User: The target is a DUF559 domain-containing protein from an unclassified Bacteroides.

Target sequence: MNITEVNNNEYTHPAAERLWQMLKDRQVKDLFFFHHCRVGMYTLEFYCPAVYLAVELYNETDSSDIPDAEREEYLEDCYGIRIIRFGRQEVLDEPSHVQNEIVRQVEGRMFCEEEPKPHS

Starting nanobody, numbered sequentially like the target: QVQLQESGGGLVQPGGSLRLSCAASGRSISTKPASWFRQAPGKEREFVAVATARHGLTFYADSVQGRFTVSRDDAKNTVYLQMNSLKPEDTAVYYCAILELLRDGNTYYYWGQGTQVTVSS

Backbone model:
């Protein structure tokens, strides 16, 4: 397994480990998630290619850790990738809520007729 | 309902190359992620590679990264796995898989029958 270390202060943050434990081994709707995926010039923390959904963490105590609208627009427009974000403390304190929201987002993308071509 | 048929397996020496094909019939797979898995004797089936539709994204297991390339030819409804720098530990039955996302929210994997790859001196 190609696991890339998440380097915050030389240690993997417990929230990142908890989130991976929710995603690994096809636990979400029998779909594969991959860790640390390169897409163009960006890297995605956790990614499910089957439904083009990435899951990422942000640090609630760092006011500069906000969504990069340009990055999100590029990934959506060029690759059809949607990013959902959870706070580190949210993952630790409300793991069931986080898991339910990930499942909901995955399921919402499973019902879409794919529009990968200009004719649709 | 999609039917998958793998081909291109065989016996090859270490350091050699093979190209596997997975022909799909019954339905177009051009909008679906297409994956390769493998199963060595006595082991569970493991992920090898996946090609997403139309955006050129590919993902690989660590053990094959840099040596294998997954690709697709949507006009032929076919997925390929180019395997270079083969090692004895690559010996396995290789399976093509297409993920079907059913309207009722269920997931189903269509599997091919497999093709044997043997890497031996």
């Amino acid at each position: 397994m190609n696991i890339t270390e998440v380097n915050n202060n030389e240690y993997t943050h417990p929230a990142a480990e908890r989130l991976w434990q929710m995603l690994k081994d096809r636990q979400v709707k029998d779909l594969f998630f991959f860790h640390h995926c390169r897409v163009g010039m960006y890297t995605l923390e956790f990614y499910c290619p089957a439904v083009y959904l990435a899951v990422e963490l942000y640090n609630e105590t760092d006011s500069s850790d906000i969504p990069d609208a340009e990055r999100e627009e590029y990934l959506e427009d060029c690759y059809g990738i949607r990013i959902i974000r959870f706070g580190r403390q949210e993952v630790l304190d409300e793991p069931s809520h986080v898991q339910n929201e990930i499942v909901r987002q995955v399921e919402g993308r499973m019902f879409c007729e794919e529009e990968p071509k200009p004719h649709s | 309902q999609v039917q998958l048929q793998e081909s291109g397996g065989g016996l090859v020496q270490p350091g050699g190359s093979l190209r596997l094909s997975c022909a799909a019939s019954g339905r177009s797979i051009s909008t679906k992620p297409a994956s390769w898995f493998r199963q060595a004797p006595g082991k569970e089936r493991e992920f090898v590679a996946v090609a997403t539709a139309r955006h050129g994204l590919t993902f690989y297991a660590d053990s094959v990264q840099g040596r294998f390339t997954v690709s697709r030819d949507d006009a032929k409804n076919t997925v390929y796995l180019q395997m270079n720098s083969l090692k004895p530990e690559d010996t396995a039955v290789y399976y093509c898989a297409i993920l079907e996302l059913l309207r009722d929210g269920n997931t189903y994997y269509y599997w091919g029958q497999g093709t044997q790859v043997t890497v031996s001196s």

Every structure and effect described here comes from computer prediction, with no binding measured.

What does L102K, in the binder's CDR3, do in the first round?

Expert: Predicted affinity rises. L102 has no stable contact with the target, and the lysine only grazes target F111, while binder T107 gains packing against target L31. The benefit may be indirect, through how the loop settles, since the lysine itself does so little. L102K joins the template, the best design so far.

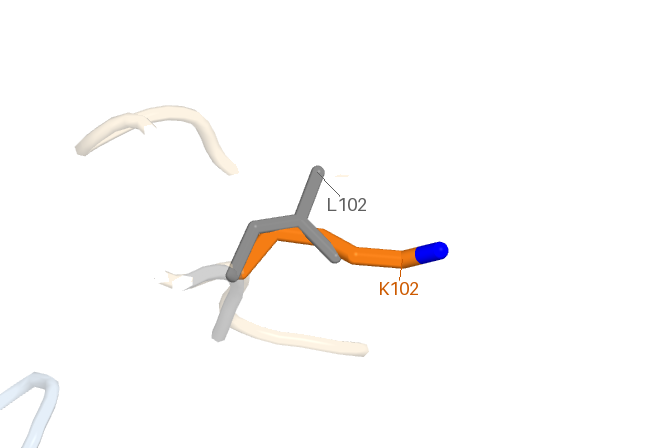
L102K, with no target residue near enough to draw; close-ups show the old side chain in gray, the new in orange and target residues in blue. The close-ups each come from a single predicted structure, whose polar contacts are dashed; the text goes by what most predictions agree on, which may be fewer bonds.

User: What about T107N, in the same loop?

Expert: It is predicted to impair binding. The threonine hydrogen-bonds to the backbone of target K29 and rests against D30 and L31. Asparagine is more polar and reaches farther, which may suit that spot poorly, but the variant has no reliable pose to check this against. T107 stays.

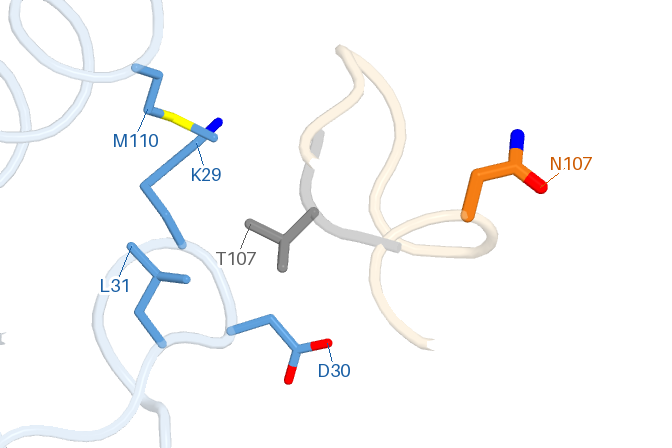
T107N laid onto the template's pose, beside target K29, D30, L31 and M110.

User: And G105L, also in CDR3?

Expert: Predicted affinity holds about level. Both residues hydrogen-bond to target K29 through their own backbone, and leucine adds packing against target E107, M110 and F111. There is evidently room for a side chain, but filling it brings no clear gain, so the template keeps glycine.

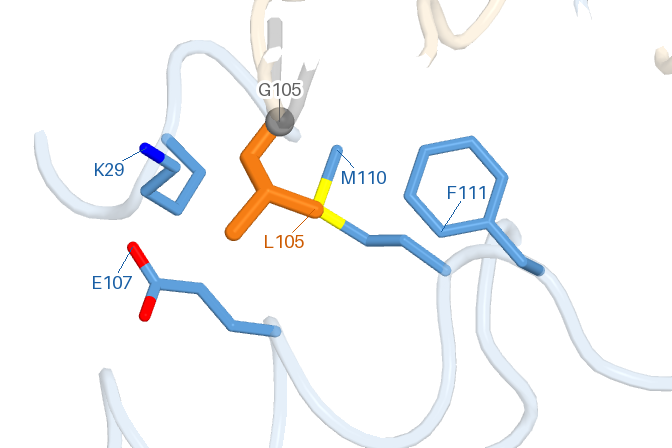
G105L with target K29, E107, M110 and F111.

User: How does V50L, in CDR2, fare?

Expert: The variant is more likely to bind, by the model. Valine lies against target F34, whereas the longer leucine reaches target P49, and binder F59 picks up F34. This hydrophobic patch seems better covered by the new arrangement. V50L is carried forward.

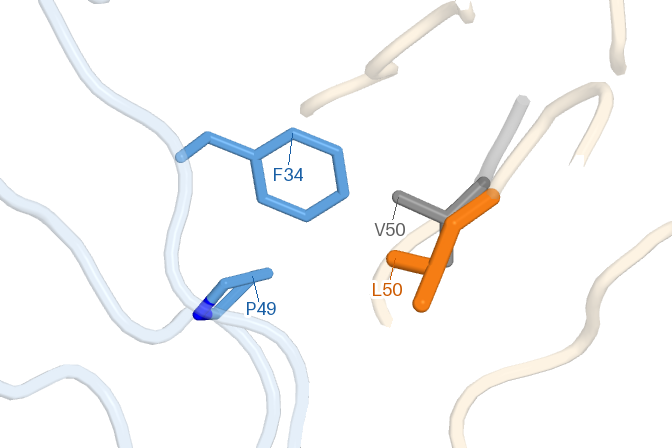
V50L with target F34 and P49.

User: What happens with L57W, farther along CDR2?

Expert: Predicted affinity falls. Leucine sits against target V39 and Y79. Tryptophan keeps Y79 and trades V39 for Y47 and I81, but the binder shifts: its L50 moves from target P49 to F34, and its H55 loses a hydrogen bond to the backbone of target C78. The large ring probably fits only by displacing its neighbours. L57 remains.

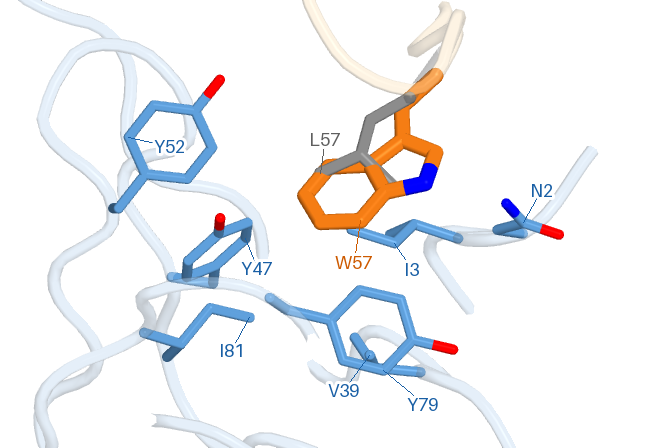
L57W among target residues including V39, Y47, Y79 and I81.

User: Back in CDR3, what does T107A do?

Expert: Predicted binding is essentially unchanged. Alanine gives up the hydrogen bond to target K29 and only brushes K29, L31 and M110. That suggests the bond is dispensable, and that asparagine's trouble has more to do with fit. The template retains threonine.

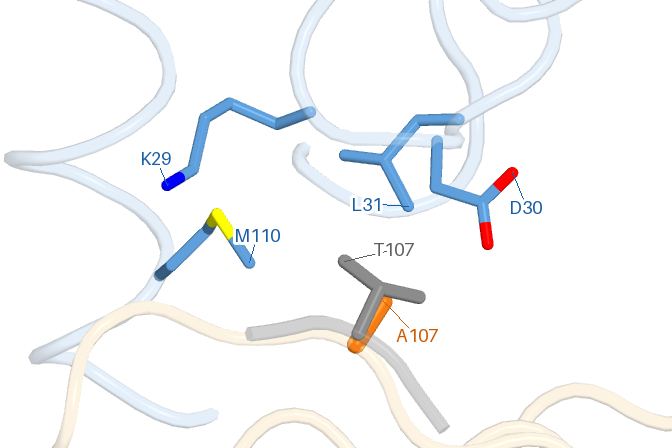
T107A with target K29, D30, L31 and M110.

User: And R54L, in CDR2?

Expert: The variant is about as likely to bind, by the model. The backbone at this position hydrogen-bonds to target Y52 with either residue, and leucine also leans on that tyrosine. Neither the lost charge nor the extra packing appears to matter much. R54 is kept.

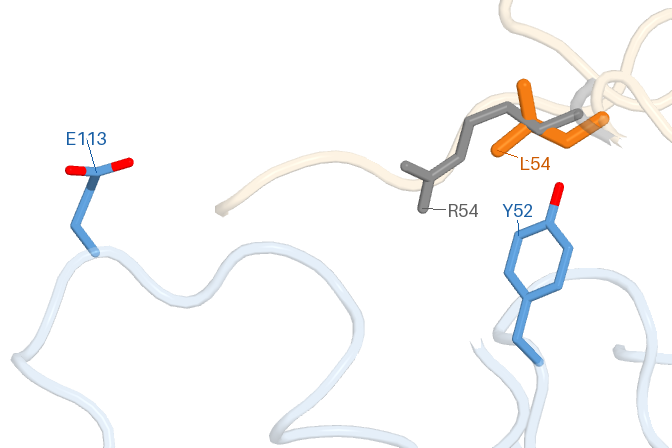
R54L with target Y52 and E113.

User: What does the next round show for K32Y, in CDR1?

Expert: Predicted affinity stays about the same. Neither lysine nor tyrosine keeps in touch with the target, which fits a position outside the interface. Binder H55 gains packing against target Y52, without a clear benefit. The edit is left out.

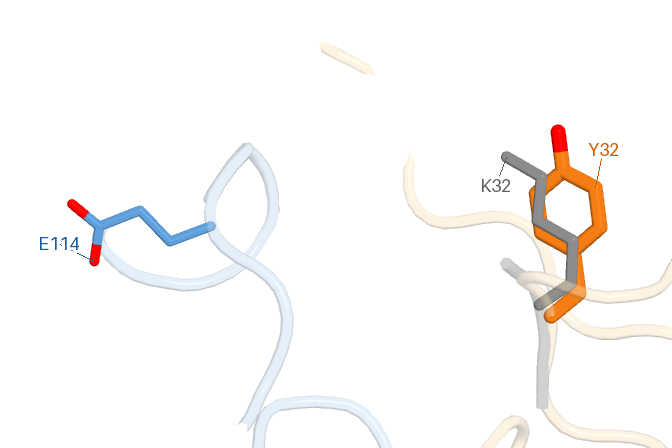
K32Y with target E114.

User: What about reversing a charge in CDR3 with E100R?

Expert: This edit is predicted to impair binding. Neither side chain makes a lasting contact with the target, so arginine gains no salt bridge despite the nearby target E114. Binder Y109 loses its packing against target F32, which could reflect a disturbed loop, though the cause is uncertain. E100 stays.

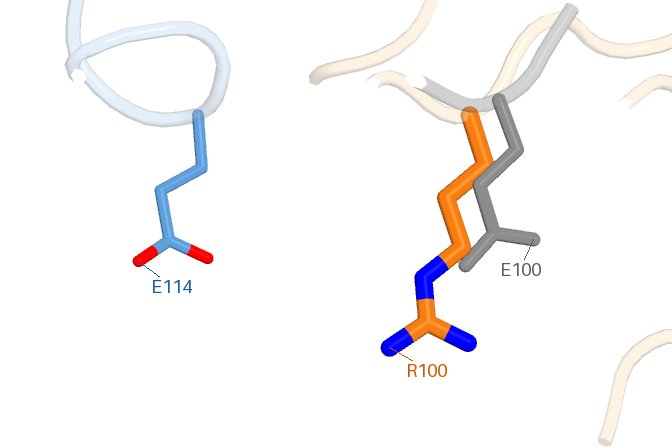
E100R with target E114.

User: And Y109I, toward the end of that loop?

Expert: Predicted affinity falls sharply. The tyrosine lies against target R26, D30 and F32 and hydrogen-bonds to the backbone of D30. With isoleucine, the model finds no dependable placement for the binder. Isoleucine lacks both the flat ring and the hydroxyl, so either or both may be needed. The template keeps Y109.

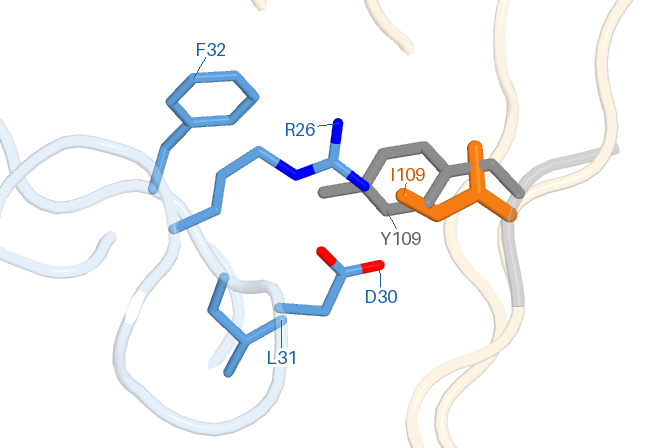
Y109I with target R26, D30, L31 and F32.

User: How does E100D compare with the template?

Expert: It leaves predicted binding much as it is. Aspartate, like glutamate, forms no persistent contact with the target. With both acids tolerated and arginine disfavored, charge or size may matter to the loop itself. The template is unchanged.

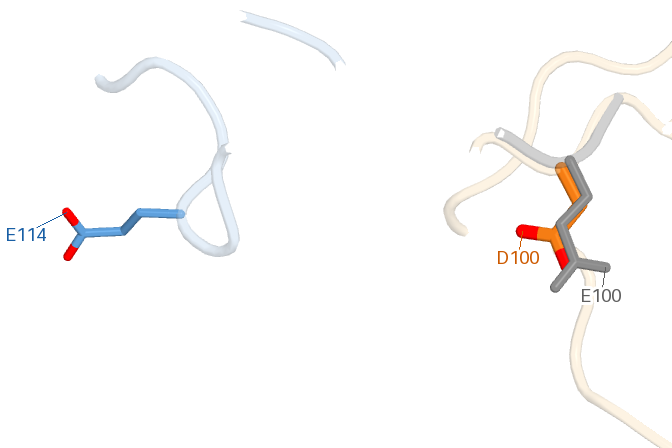
E100D with target E114.

User: What does H55Y do in CDR2?

Expert: It is predicted to improve binding. Histidine hydrogen-bonds to the backbone of target C78 and touches Y79. Tyrosine drops that bond but spreads across target Y52, C78, Y79 and G80, and the broader packing probably outweighs the loss. Binder Y109 loses target F32 here too, so that loss alone is unlikely to explain the E100R result. H55Y enters the template.

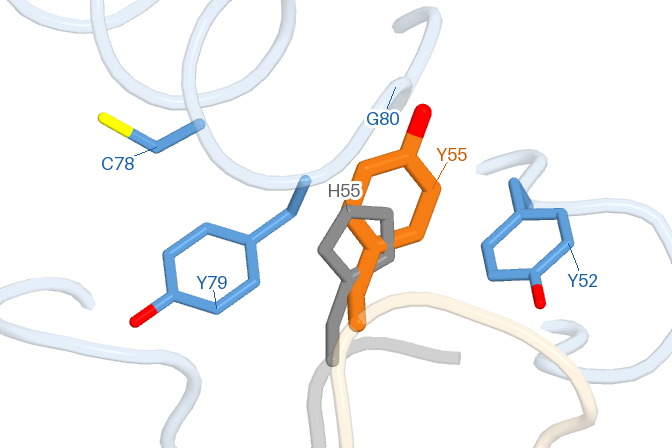
H55Y with target Y52, C78, Y79 and G80.

User: And L57V on this template?

Expert: The variant is less likely to bind, by the model. Leucine spans target V39 and Y79, while valine touches only Y79. The shorter side chain seems unable to fill this hydrophobic site, and L57 is retained.

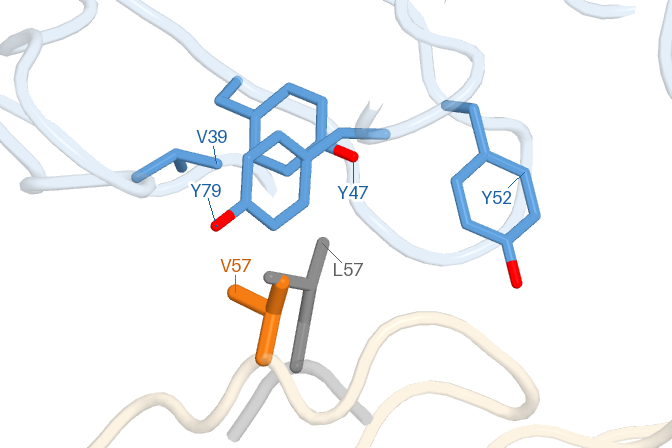
L57V with target V39, Y47, Y52 and Y79.

User: What about L57W again, now alongside Y55?

Expert: Predicted affinity falls steeply. Leucine's fit against target V39 and Y79 gives way to a complex the model cannot place with confidence. The bulkier binder Y55 may leave even less room for tryptophan. With both smaller and larger replacements disfavored, leucine looks well matched to the space, and it stays.

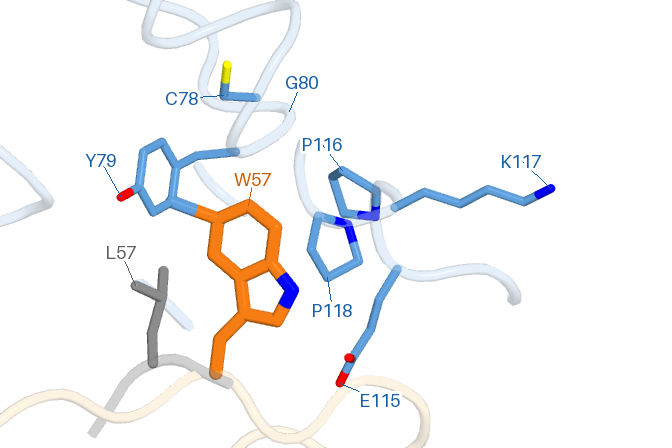
L57W with target C78, Y79, G80 and E115 through P118.

User: And T107N on the current template?

Expert: Once more it is predicted to impair binding. Asparagine preserves the hydrogen bond to the backbone of target K29 but loses threonine's packing against L31. Binder T52 also comes off target P49, and binder L101 off target A50. Since alanine is tolerated in an earlier round, the likely problem is that the amide unsettles the surrounding fit. T107 remains.

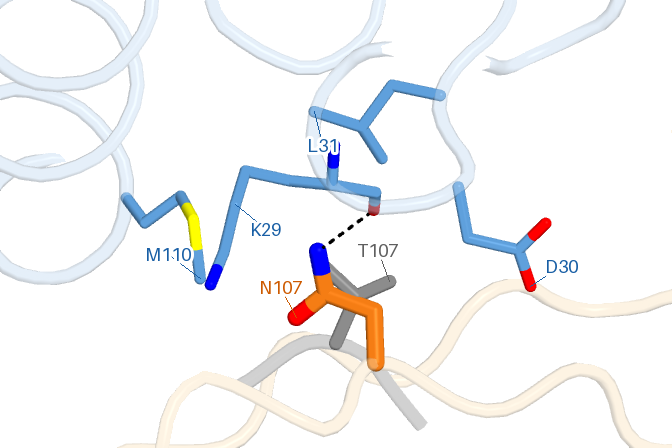
T107N with target K29, D30, L31 and M110.

User: What does L101Y do in CDR3?

Expert: By the model, this variant is less likely to bind. Leucine nestles against target A50 and M110. Tyrosine keeps M110, replaces the A50 packing with a hydrogen bond to its backbone, and both touches E114 and bonds to it through its own backbone. The added contacts don't explain the decline, though a compact nonpolar side chain may simply suit the site better. L101 is kept.

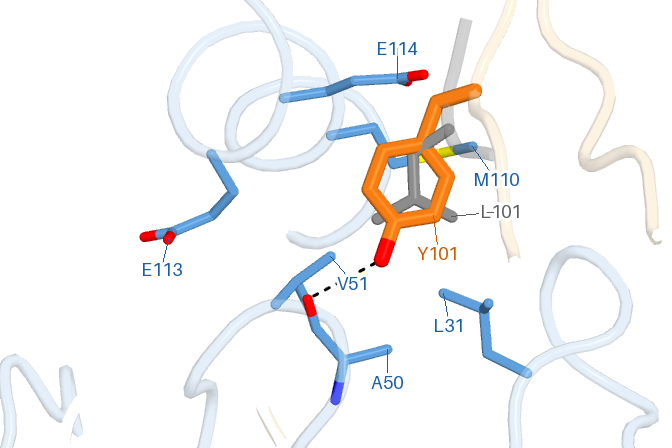
L101Y with target L31, A50, V51, M110, E113 and E114.

User: Which design is best overall?

Expert: It is V50L/H55Y/L102K. Its predicted affinity is far above the starting nanobody's, and the modelled interface is moderately confident.

Final sequence: QVQLQESGGGLVQPGGSLRLSCAASGRSISTKPASWFRQAPGKEREFVALATARYGLTFYADSVQGRFTVSRDDAKNTVYLQMNSLKPEDTAVYYCAILELKRDGNTYYYWGQGTQVTVSS

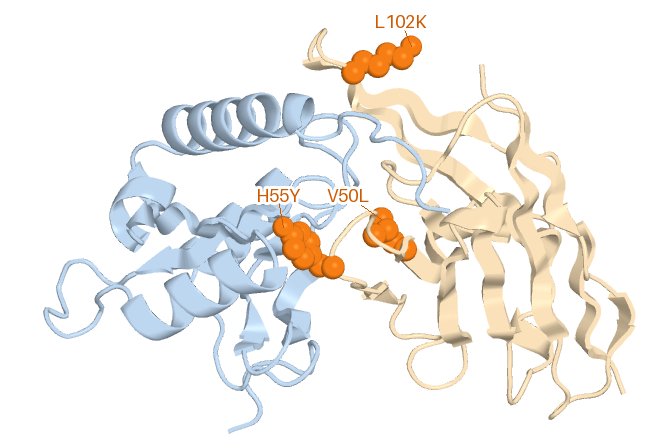
The final complex, with the target in pale blue, the binder in pale orange and the side chains that differ from the start as orange spheres.

User: What does this target want from a binder?

Expert: The predictions favor well-fitted hydrophobic and aromatic side chains. In CDR2, that means leucine at 50 against target P49, tyrosine at 55 over target Y52 and C78 through G80, and leucine at 57 against target V39 and Y79. Binder F37, F47 and F59 together cover target F32, F34, C37, Y47 and P49, though no edit tests them.

In CDR3, the predictions favor tyrosine at 109 against target R26 and D30, leucine at 101 against target A50 and M110, and a small residue, threonine or alanine, at 107. Lysine is preferred to leucine at 102, perhaps indirectly. Binder positions 32, 54 and 105 tolerate the replacements tried, and 100 accepts either acid.

The edits to avoid, by the model, are Y109I and L57W above all, along with L57V, T107N, E100R and L101Y. Extra contacts alone do not raise predicted affinity here; a side chain seems to help when it fits without dislodging the rest of the interface.